# Minibinder design against a Parolsenella VapC toxin

The starting design was a helical minibinder of 93 residues, modelled against a VapC family toxin from a type II toxin-antitoxin system of Parolsenella. The target sequence may represent just one domain of that protein.

Target sequence: MSARILVDTNVWIDNFDGGRATSPSSRAVLDLAKRGSVDLLFSVSSAKDVYYLVANGLKRKARQALGHLSQGDVETARSIASGCVSGMVASATPVALDVSDVWMAEKLQRVHPDFEDCLIMAAAKRAKADYIVTNDEDFRRHSVVPALTPSEALALLA

Starting design: GRRRRRRRSRRRRRRLMIILFKLAKKPHAKMDKKHRKKLGTVMARVLSSGGEKQERIAKSLIKIMEKALREGMSAEELIRQLTEALREVEAQS

Co-folded model of the target and the binder:
């Protein structure tokens, strides 16, 4: 049976932005799914964040390189961001947000103050993920679902 | 080594993105919504690649895009060539 891992937003961003120091390990974790070692999950909230972070980053790079940002440039950036989200859906299973996640996240804030992280914990718990994979140290320290760095996930699950 | 390889990879990816934005503005490449979706899918796969694989992909796609800038190319033909080049590099892995 494959381990079910819920992958936090920062790991997906590492995948699409190869310039971050954690990108190699994050990409390697995502590649484990190609070998059948793991089943990847993600929260729908992560898909929203990936879309906006990728689109905004590309718009910024286009403005810097071209001196301006046309409507065509905006549409191109959005198309690439949509493609990134489509790639997540093609390689992983989205976990829908549910109203119970909000109530659970409010309770989890007693353990971890970041509400967005608590929503991810709630989604992972409801989806019965075996692990969360994240680069965020505080999230790993406080998570009620076992949480691993990409490097730790590679060591355990590869 | 790896630091030098990452710097080279970032430069090549940046060049690829700059050429792409320039091509998307050319009148002959005028893209409808269907074309943009397909292009987005191709580019997302490029962004997801790393290491030597990304180097091979970027080199291949840059050649196609530079030719399209020089000679003009329809959106349909550009996407077809980019998709096939990506498929060919991925098949080598």
């Amino acid at each position: 049976m494959s381990a079910r891992i819920l992958v936090d937003t920062n790991v997906w961003i590492d995948n699409f932005d190869g310039g971050r120091a954690t990108s190699p390990s994050s990409r390697a974790v995502l590649d484990l799914a190609k070998r059948g070692s793991v089943d990847l999950l993600f929260s729908v909230s992560s898909a929203k964040d990936v879309y906006y972070l990728v689109a905004n980053g590309l718009k910024r790079k286009a403005r810097q390189a071209l001196g301006h940002l046309s409507q065509g440039d905006v549409e191109t950036a959005r198309s690439i961001a949509s493609g990134c989200v489509s790639g997540m859906v093609a390689s992983a299973t989205p976990v829908a947000l549910d109203v119970s996640d909000v109530w659970m996240a409010e309770k989890l804030q007693r353990v971890h103050p970041d509400f967005e992280d608590c929503l991810i914990m709630a989604a992972a718990k409801r989806a019965k993920a075996d692990y969360i994979v994240t680069n965020d140290e505080d999230f790993r320290r406080h998570s009620v679902v076992p949480a691993l760095t990409p490097s730790e996930a590679l060591a355990l699950l590869a | 080594g790896r630091r030098r390889r990452r710097r080279r990879s970032r430069r090549r990816r940046r060049r690829l993105m700059i050429i792409l934005f320039k091509l998307a503005k050319k009148p002959h490449a005028k893209m409808d919504k269907k074309h943009r979706k397909k292009l987005g899918t191709v580019m997302a796969r490029v962004l997801s690649s790393g290491g030597e694989k990304q180097e091979r992909i970027a080199k291949s796609l840059i050649k196609i895009m530079e030719k399209a800038l020089r000679e003009g190319m329809s959106a349909e033909e550009l996407i077809r060539q980019l998709t096939e080049a990506l498929r060919e590099v991925e098949a080598q892995s």

The binder sat on the target mainly through its first two helices. On helix 1, Ile18, Leu20, Phe21 and Lys22 lay against a helical surface that included target Ala62, Ala65, Leu66, Thr76 and Ile80, while Lys25 formed a salt bridge with target Asp73. On helix 2, Arg36 paired with target Glu75, Met43 rested on target Ile80, Ala44 on target Gly83 and Cys84, and Leu47 on target Phe16.

All structures and binding outcomes here are computer predictions, with no experimental measurement behind them. Each trial made one or more replacements in the binder and was compared with the parent, the best design up to that point.

## 1. Met43Val

Replacing Met43 with valine was predicted to weaken binding. Both side chains reached from helix 2 to target Ile80, so the contacts alone did not explain the loss. The shorter, branched valine may have covered that hydrophobic residue less well, and valine is also a poorer helix former. Methionine was kept.

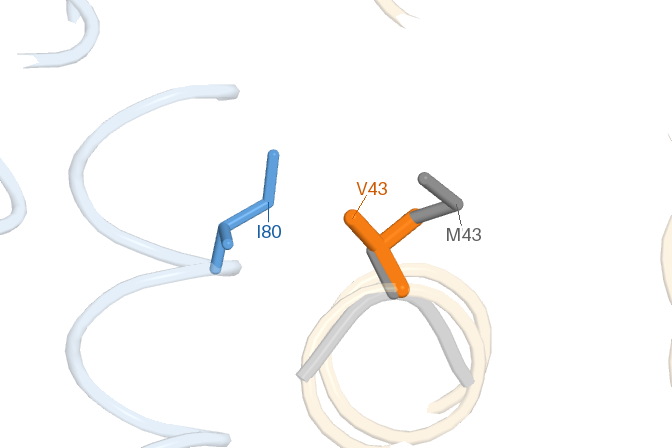
Met43Val beside target Ile80, with the old side chain in gray, the new one in orange and the target in blue. Dashes in these pictures mark polar contacts in a single prediction; the discussion ignores those that don't recur across predictions.

## 2. Ile18Ala, Arg36Lys and Leu69Lys

With Ile18Ala, Arg36Lys and Leu69Lys together, predicted binding was much weaker. Alanine at position 18 no longer reached target Ala65. Lysine at 36 preserved the salt bridge to target Glu75 but lacked the arginine's hydrogen bond to target Thr76 and its packing against Glu75 and Ser79. Position 69, on helix 3, stayed clear of the target.

Binder Phe21 also shifted from target Ala62 and Asp73 toward Leu58. Thinner packing on both helices was a plausible cause, though no single replacement could be blamed, and none was kept.

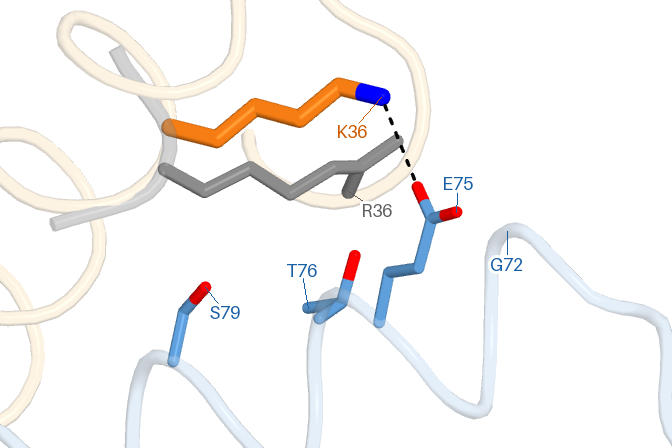
Arg36Lys with target Gly72, Glu75, Thr76 and Ser79.

## 3. Leu20Asp

Leu20Asp ranked far lower than the parent. The leucine on helix 1 had lain against target Thr76 and Ile80, and with aspartate the model could not place the binder reliably. A carboxylate on such a largely nonpolar patch would give up water without finding a compensating charge, which probably accounted for the result. Leucine stayed.

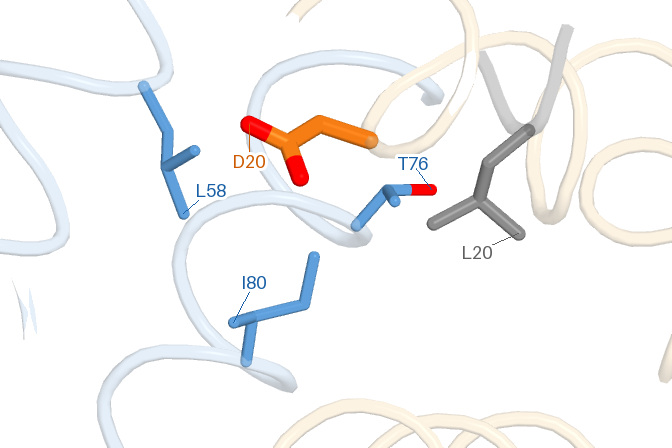
Leu20Asp, with the variant laid onto the parent's pose, near target Leu58, Thr76 and Ile80.

## 4. Ala44Met

The predicted effect of Ala44Met was strongly negative. Alanine had sat against target Gly83 and Cys84, where the target's lack of a side chain at the glycine allowed helix 2 to approach closely. No dependable complex emerged for the variant, suggesting that a long methionine found too little room there. It was discarded.

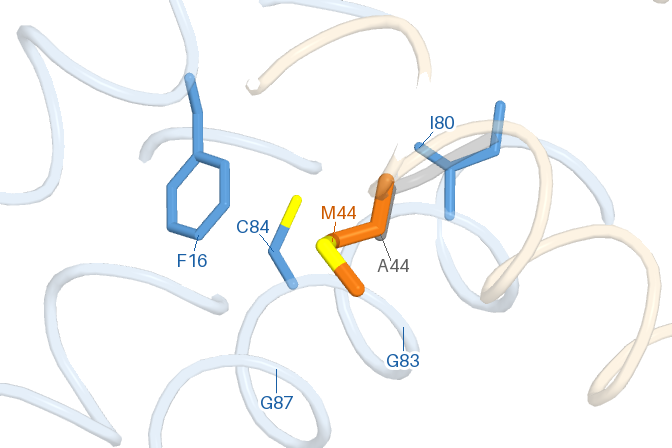
Ala44Met with target Phe16, Ile80, Gly83, Cys84 and Gly87.

## 5. Arg36Glu

Arg36Glu underperformed in silico by a wide margin. The reversal of charge removed the salt bridge to target Glu75, the hydrogen bond to target Thr76 and the surrounding packing, and left a carboxylate close to Glu75. Repulsion probably added to the cost of the lost contacts. Arginine remained in place.

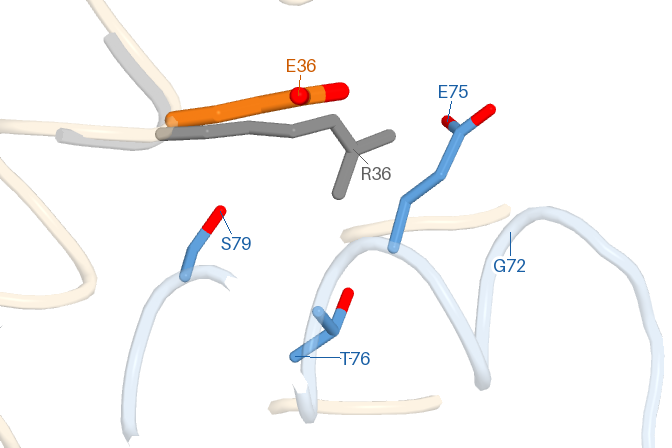
Arg36Glu with target Gly72, Glu75, Thr76 and Ser79.

## 6. Thr41Gln

Thr41Gln was predicted to strengthen binding greatly. Threonine on helix 2 had only grazed target Gly83, whereas the longer glutamine lay against target Ser86. Its reach and its greater preference for helices may both have helped.

The interface also adjusted elsewhere. Binder Phe21 gained contact with target Ile80, Lys25 with target Gly72, and His28 with target Glu75. In exchange, binder Leu20 left target Thr76, Lys25 lost a hydrogen bond to target His68, and Arg36 lost its salt bridge. The benefit may therefore have come from a reseating of the binder as well as from the glutamine's own contact. This variant became the parent.

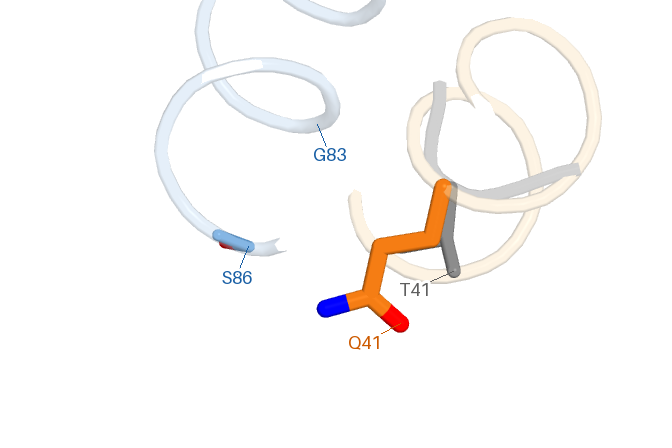
Thr41Gln with target Gly83 and Ser86.

## 7. Lys22Glu, Arg36Leu and Leu47Tyr

The combination of Lys22Glu, Arg36Leu and Leu47Tyr ranked far lower. In the parent, Lys22 had rested on target Leu66, Arg36 had only brushed target Glu75 and Ser79, and Leu47 had packed against target Phe16 while its backbone bonded to target Arg27.

The variant's placement was too uncertain to interpret. Tyrosine may have crowded a hydrophobic site, or the loss of positive charge may have suited this acidic stretch of the target poorly. All three replacements were dropped.

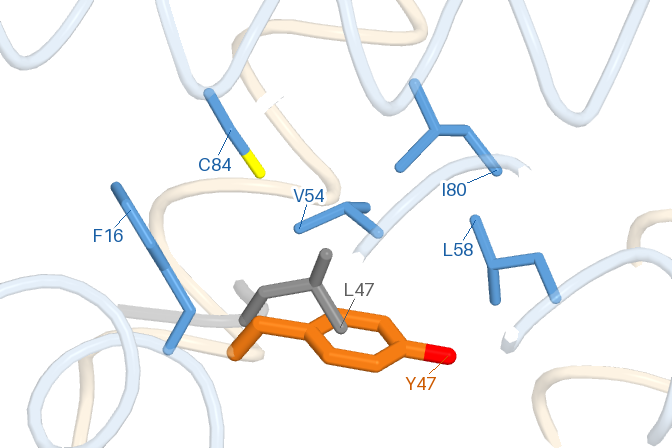
Leu47Tyr with target Phe16, Val54, Leu58, Ile80 and Cys84.

## 8. Arg13Met, His28Tyr and Met43Trp

Predicted binding was much weaker with Arg13Met, His28Tyr and Met43Trp. His28, on helix 1, had lain across target Glu75, Thr76 and Ser79 and hydrogen-bonded to Ser79, but tyrosine kept none of these contacts. Tryptophan at 43 still met target Ile80, and position 13 made no lasting contact in either design.

Binder Phe21 moved off target Ala77 and Ile80 toward Leu66, and Lys25 left target Gly72. One or both of the larger rings may have displaced helix 1. The parent was retained.

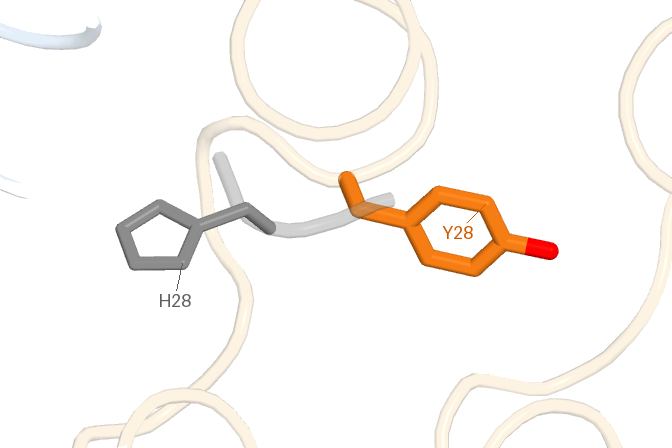
His28Tyr, with the old binder laid onto the new pose and no target residue near enough to draw.

## 9. Ala44Val

For Ala44Val, the predicted effect was strongly negative. The alanine had fitted against target Gly83 and Cys84, and with valine the model found no convincing arrangement of the complex. The branched side chain may have disturbed the close approach of helix 2 in this particular parent, although an uncertain structure could not confirm that. Alanine was kept.

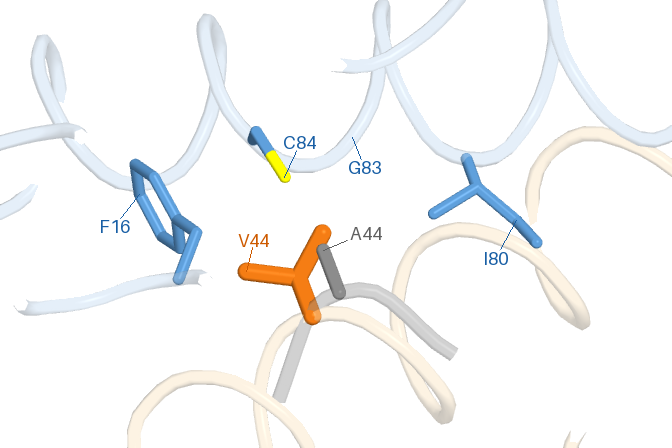
Ala44Val with target Phe16, Ile80, Gly83 and Cys84.

## 10. Phe21Trp, Pro27Ala and Gly50Ala

A variant carrying Phe21Trp, Pro27Ala and Gly50Ala outperformed the parent in silico. Tryptophan preserved the phenylalanine's contacts with target Ala62, Asp73, Thr76, Ala77 and Ile80, extended to target Leu58 and added a hydrogen bond to Asp73. An indole suits such a site because it offers a broad nonpolar face together with an NH donor.

In the loop after helix 2, Ala50 rested against target Arg27, which glycine had scarcely reached. Binder position 27 made no steady contact, though removing proline may have regularized helix 1. Binder Arg36 regained its salt bridge to target Glu75, and Leu47 added packing against target Leu58 and Ile80. The gain could not be divided among the replacements, and all three passed into the new parent.

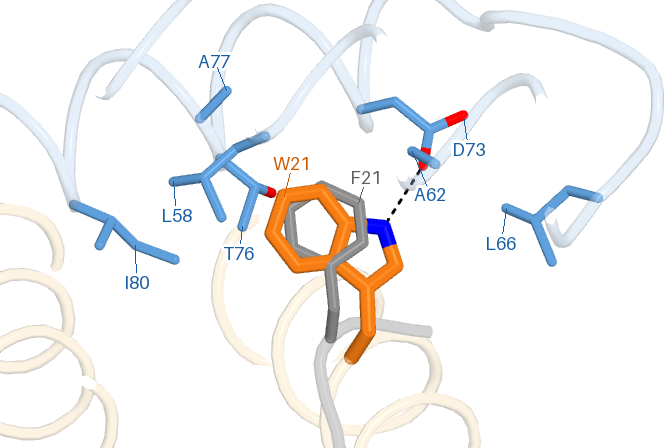
Phe21Trp with target Leu58, Ala62, Leu66, Asp73, Thr76, Ala77 and Ile80.

## 11. Ser60Ala

Ser60Ala left predicted binding essentially unchanged. Neither serine nor alanine at this helix 3 position engaged the target, so the missing hydroxyl had no partner there to lose. The replacement was not adopted.

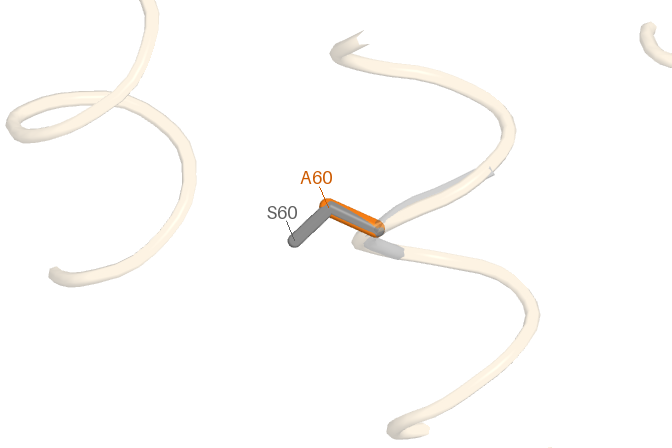
Ser60Ala, with no target residue close enough to show.

## 12. Arg6Glu, Ala44Val and Lys67Arg

Arg6Glu, Ala44Val and Lys67Arg together ranked about level with the parent. Positions 6 and 67 lay outside the interface. This time valine was accommodated, keeping contact with target Gly83 and Cys84 and reaching target Phe16 and Ile80.

Binder Gln41 lost target Ser86, and Leu47 lost target Phe16. The Leu47 backbone switched its hydrogen bond from target Arg27 to the Gly18 backbone, while binder Ser48 bonded to target Arg27 and the Asn15 backbone. Gains and losses appeared to balance, and the parent stayed. The contrast with trial 9 suggested that tolerance for valine depended on the rest of the binder.

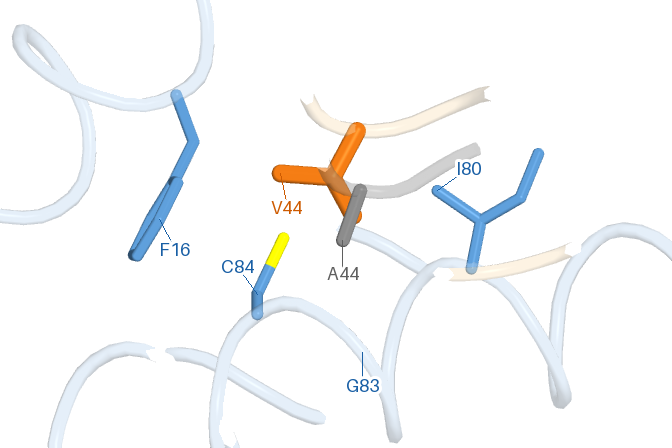
Ala44Val with target Phe16, Ile80, Gly83 and Cys84.

## 13. Ala44Val, Lys59Arg and Ser93Ala

The predicted effect of Ala44Val with Lys59Arg and Ser93Ala was neutral. Position 59 on helix 3 and position 93 at the C terminus stayed off the target. Valine again added target Phe16 and Ile80 to its neighbours, with the same trade in contacts at binder Gln41, Leu47 and Ser48.

Seeing this with different accompanying replacements suggested that valine drove the rearrangement, and that the changes from trial 10 had made it tolerable. The variant was not carried forward.

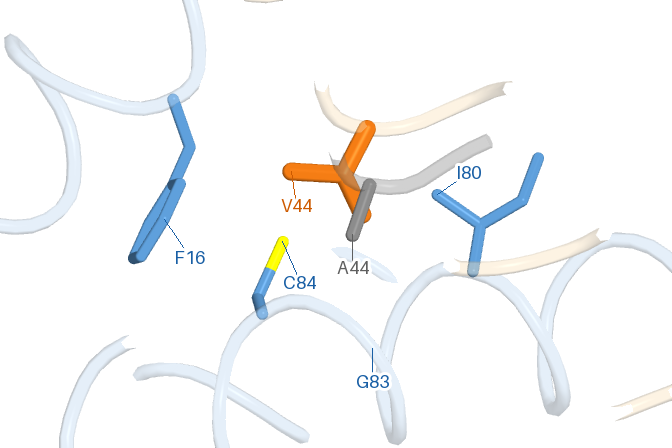
Ala44Val shown among target Phe16, Ile80, Gly83 and Cys84.

## 14. Arg3Ala, Met65Leu and Leu78Val

With Arg3Ala, Met65Leu and Leu78Val, the design performed much like the parent in silico. These positions, on helices 1, 3 and 4 respectively, had no steady contact with the target before or after, consistent with the lack of effect. The parent was unchanged.

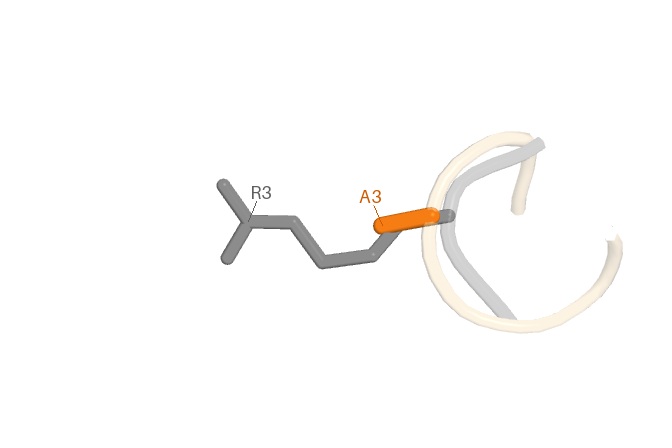
Arg3Ala, with no target residue within drawing range.

## 15. Ile18Leu, Met43His and Leu47Phe

Together, Ile18Leu, Met43His and Leu47Phe were predicted to weaken binding. Leucine at 18 kept target Ala65 and added Leu66, while the more polar histidine at 43 remained against target Ile80. Phenylalanine at 47 held on to target Leu58 and Ile80 but lost Phe16, and its backbone bonded to target Gly18 instead of Arg27.

Binder Arg36 and Gly40 gained backbone hydrogen bonds to target Ser79. However, Arg36 lost its salt bridge, Lys22 left target Leu66, and Ala44 left target Cys84. A poorer hydrophobic fit along helix 2 may have outweighed the new contacts. None of the replacements was kept.

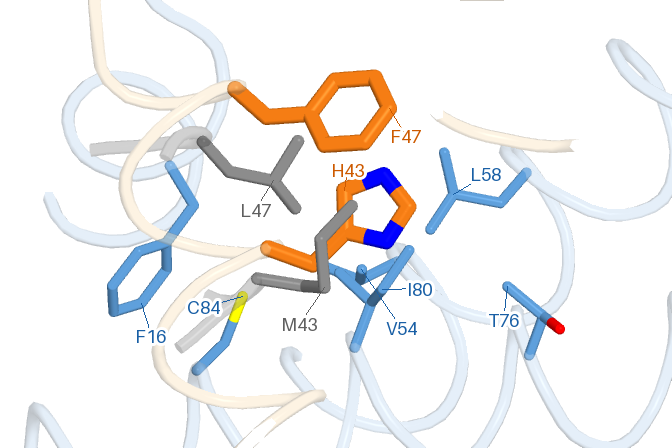
Leu47Phe and Met43His with target Phe16, Val54, Leu58, Thr76, Ile80 and Cys84.

## 16. Lys22Glu, Gly40Trp and Leu47Ala

The set Lys22Glu, Gly40Trp and Leu47Ala underperformed badly in silico, and the binder could not be positioned with confidence. Gly40 had lain just within reach of target Ser79, Ile80 and Gly83, probably leaving little space for tryptophan. Alanine at 47 would be too short to cover target Phe16, Leu58 and Ile80 as leucine had, and glutamate at 22 changed a residue that had rested on target Leu66. Any of these could have contributed, and the parent stood.

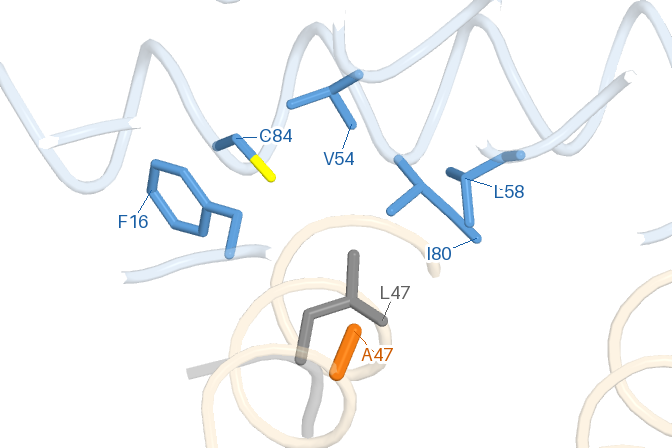
Leu47Ala, with the variant laid onto the parent's pose, near target Phe16, Val54, Leu58, Ile80 and Cys84.

## 17. Arg14Glu

Arg14Glu ranked about the same as the parent. Neither side chain at this helix 1 position held a contact with the target. Unlike the reversal at binder position 36, this one faced no close target partner, which probably explained the tolerance. It was not adopted.

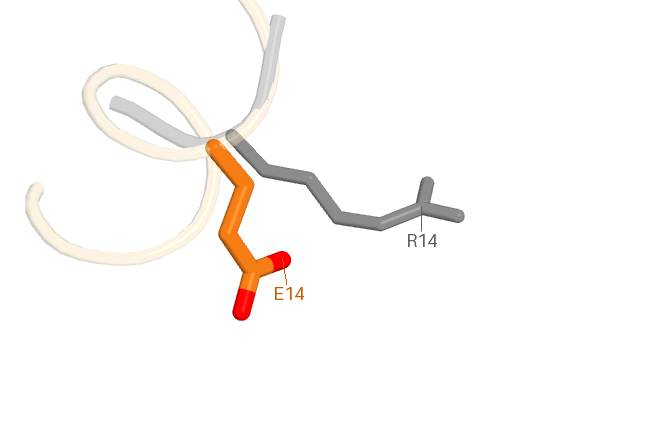
Arg14Glu, with no target residue near enough to appear.

## 18. Lys22Met, Gly40Tyr and Met43Glu

Lys22Met, Gly40Tyr and Met43Glu gave much weaker predicted binding, and no trustworthy complex was obtained. Tyrosine put a large ring where glycine had passed close to target Ser79, Ile80 and Gly83, and glutamate brought a charge to the position that had covered Ile80. Methionine could in principle have packed against target Leu66 as lysine had. Crowding and a buried charge were plausible causes but were not isolated, and the variant was set aside.

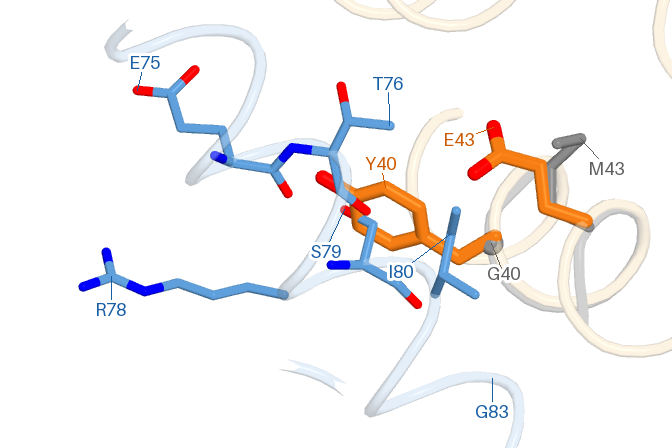
Gly40Tyr and Met43Glu, with the variant laid onto the parent's pose, near target Glu75, Thr76, Arg78, Ser79, Ile80 and Gly83.

## The best design and what the predictions favor

The best design came from trial 10 and carried Phe21Trp, Pro27Ala, Thr41Gln and Gly50Ala. It ranked far higher than the starting design, and its interface was modelled with confidence.

Final design: GRRRRRRRSRRRRRRLMIILWKLAKKAHAKMDKKHRKKLGQVMARVLSSAGEKQERIAKSLIKIMEKALREGMSAEELIRQLTEALREVEAQS

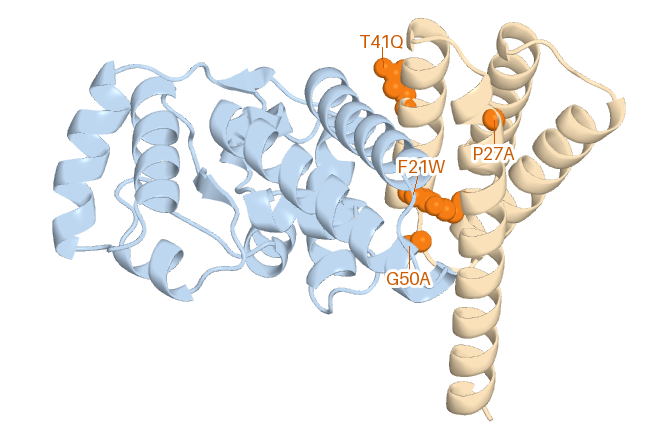
The whole final complex, with the target in pale blue, the binder in pale orange and side chains that differ from the start as orange spheres.

The predictions favored hydrophobic coverage of target Phe16, Leu58, Ala62 and Ile80, supplied by a large aromatic at binder position 21, methionine at 43 and leucine at 47. Binder Ile18 and Lys22 extended the packing to target Ala65 and Leu66. Tryptophan at 21 also hydrogen-bonded to target Asp73, although its benefit was seen only alongside Ala27 and Ala50.

Around this core, the favored design placed positive side chains at binder positions 25 and 36, opposite target Asp73 and Glu75, and histidine at 28 beside target Ser79. Glutamine at 41, against target Ser86, gave the only gain traceable to a single replacement. Binder residues 47 to 50 completed the interface with hydrogen bonds to target Asn15 and Arg27 and packing against the arginine.

Near target Gly83, the predictions favored small residues: glycine at binder position 40 and alanine at 44, where valine was tolerated only in the later parent. They argued against acidic side chains at 20 or 36, methionine at 44 and valine at 43. Large rings at 28, 40, 43 or 47 also accompanied lower rankings, though always with other replacements. Changes confined to positions away from the interface made little predicted difference.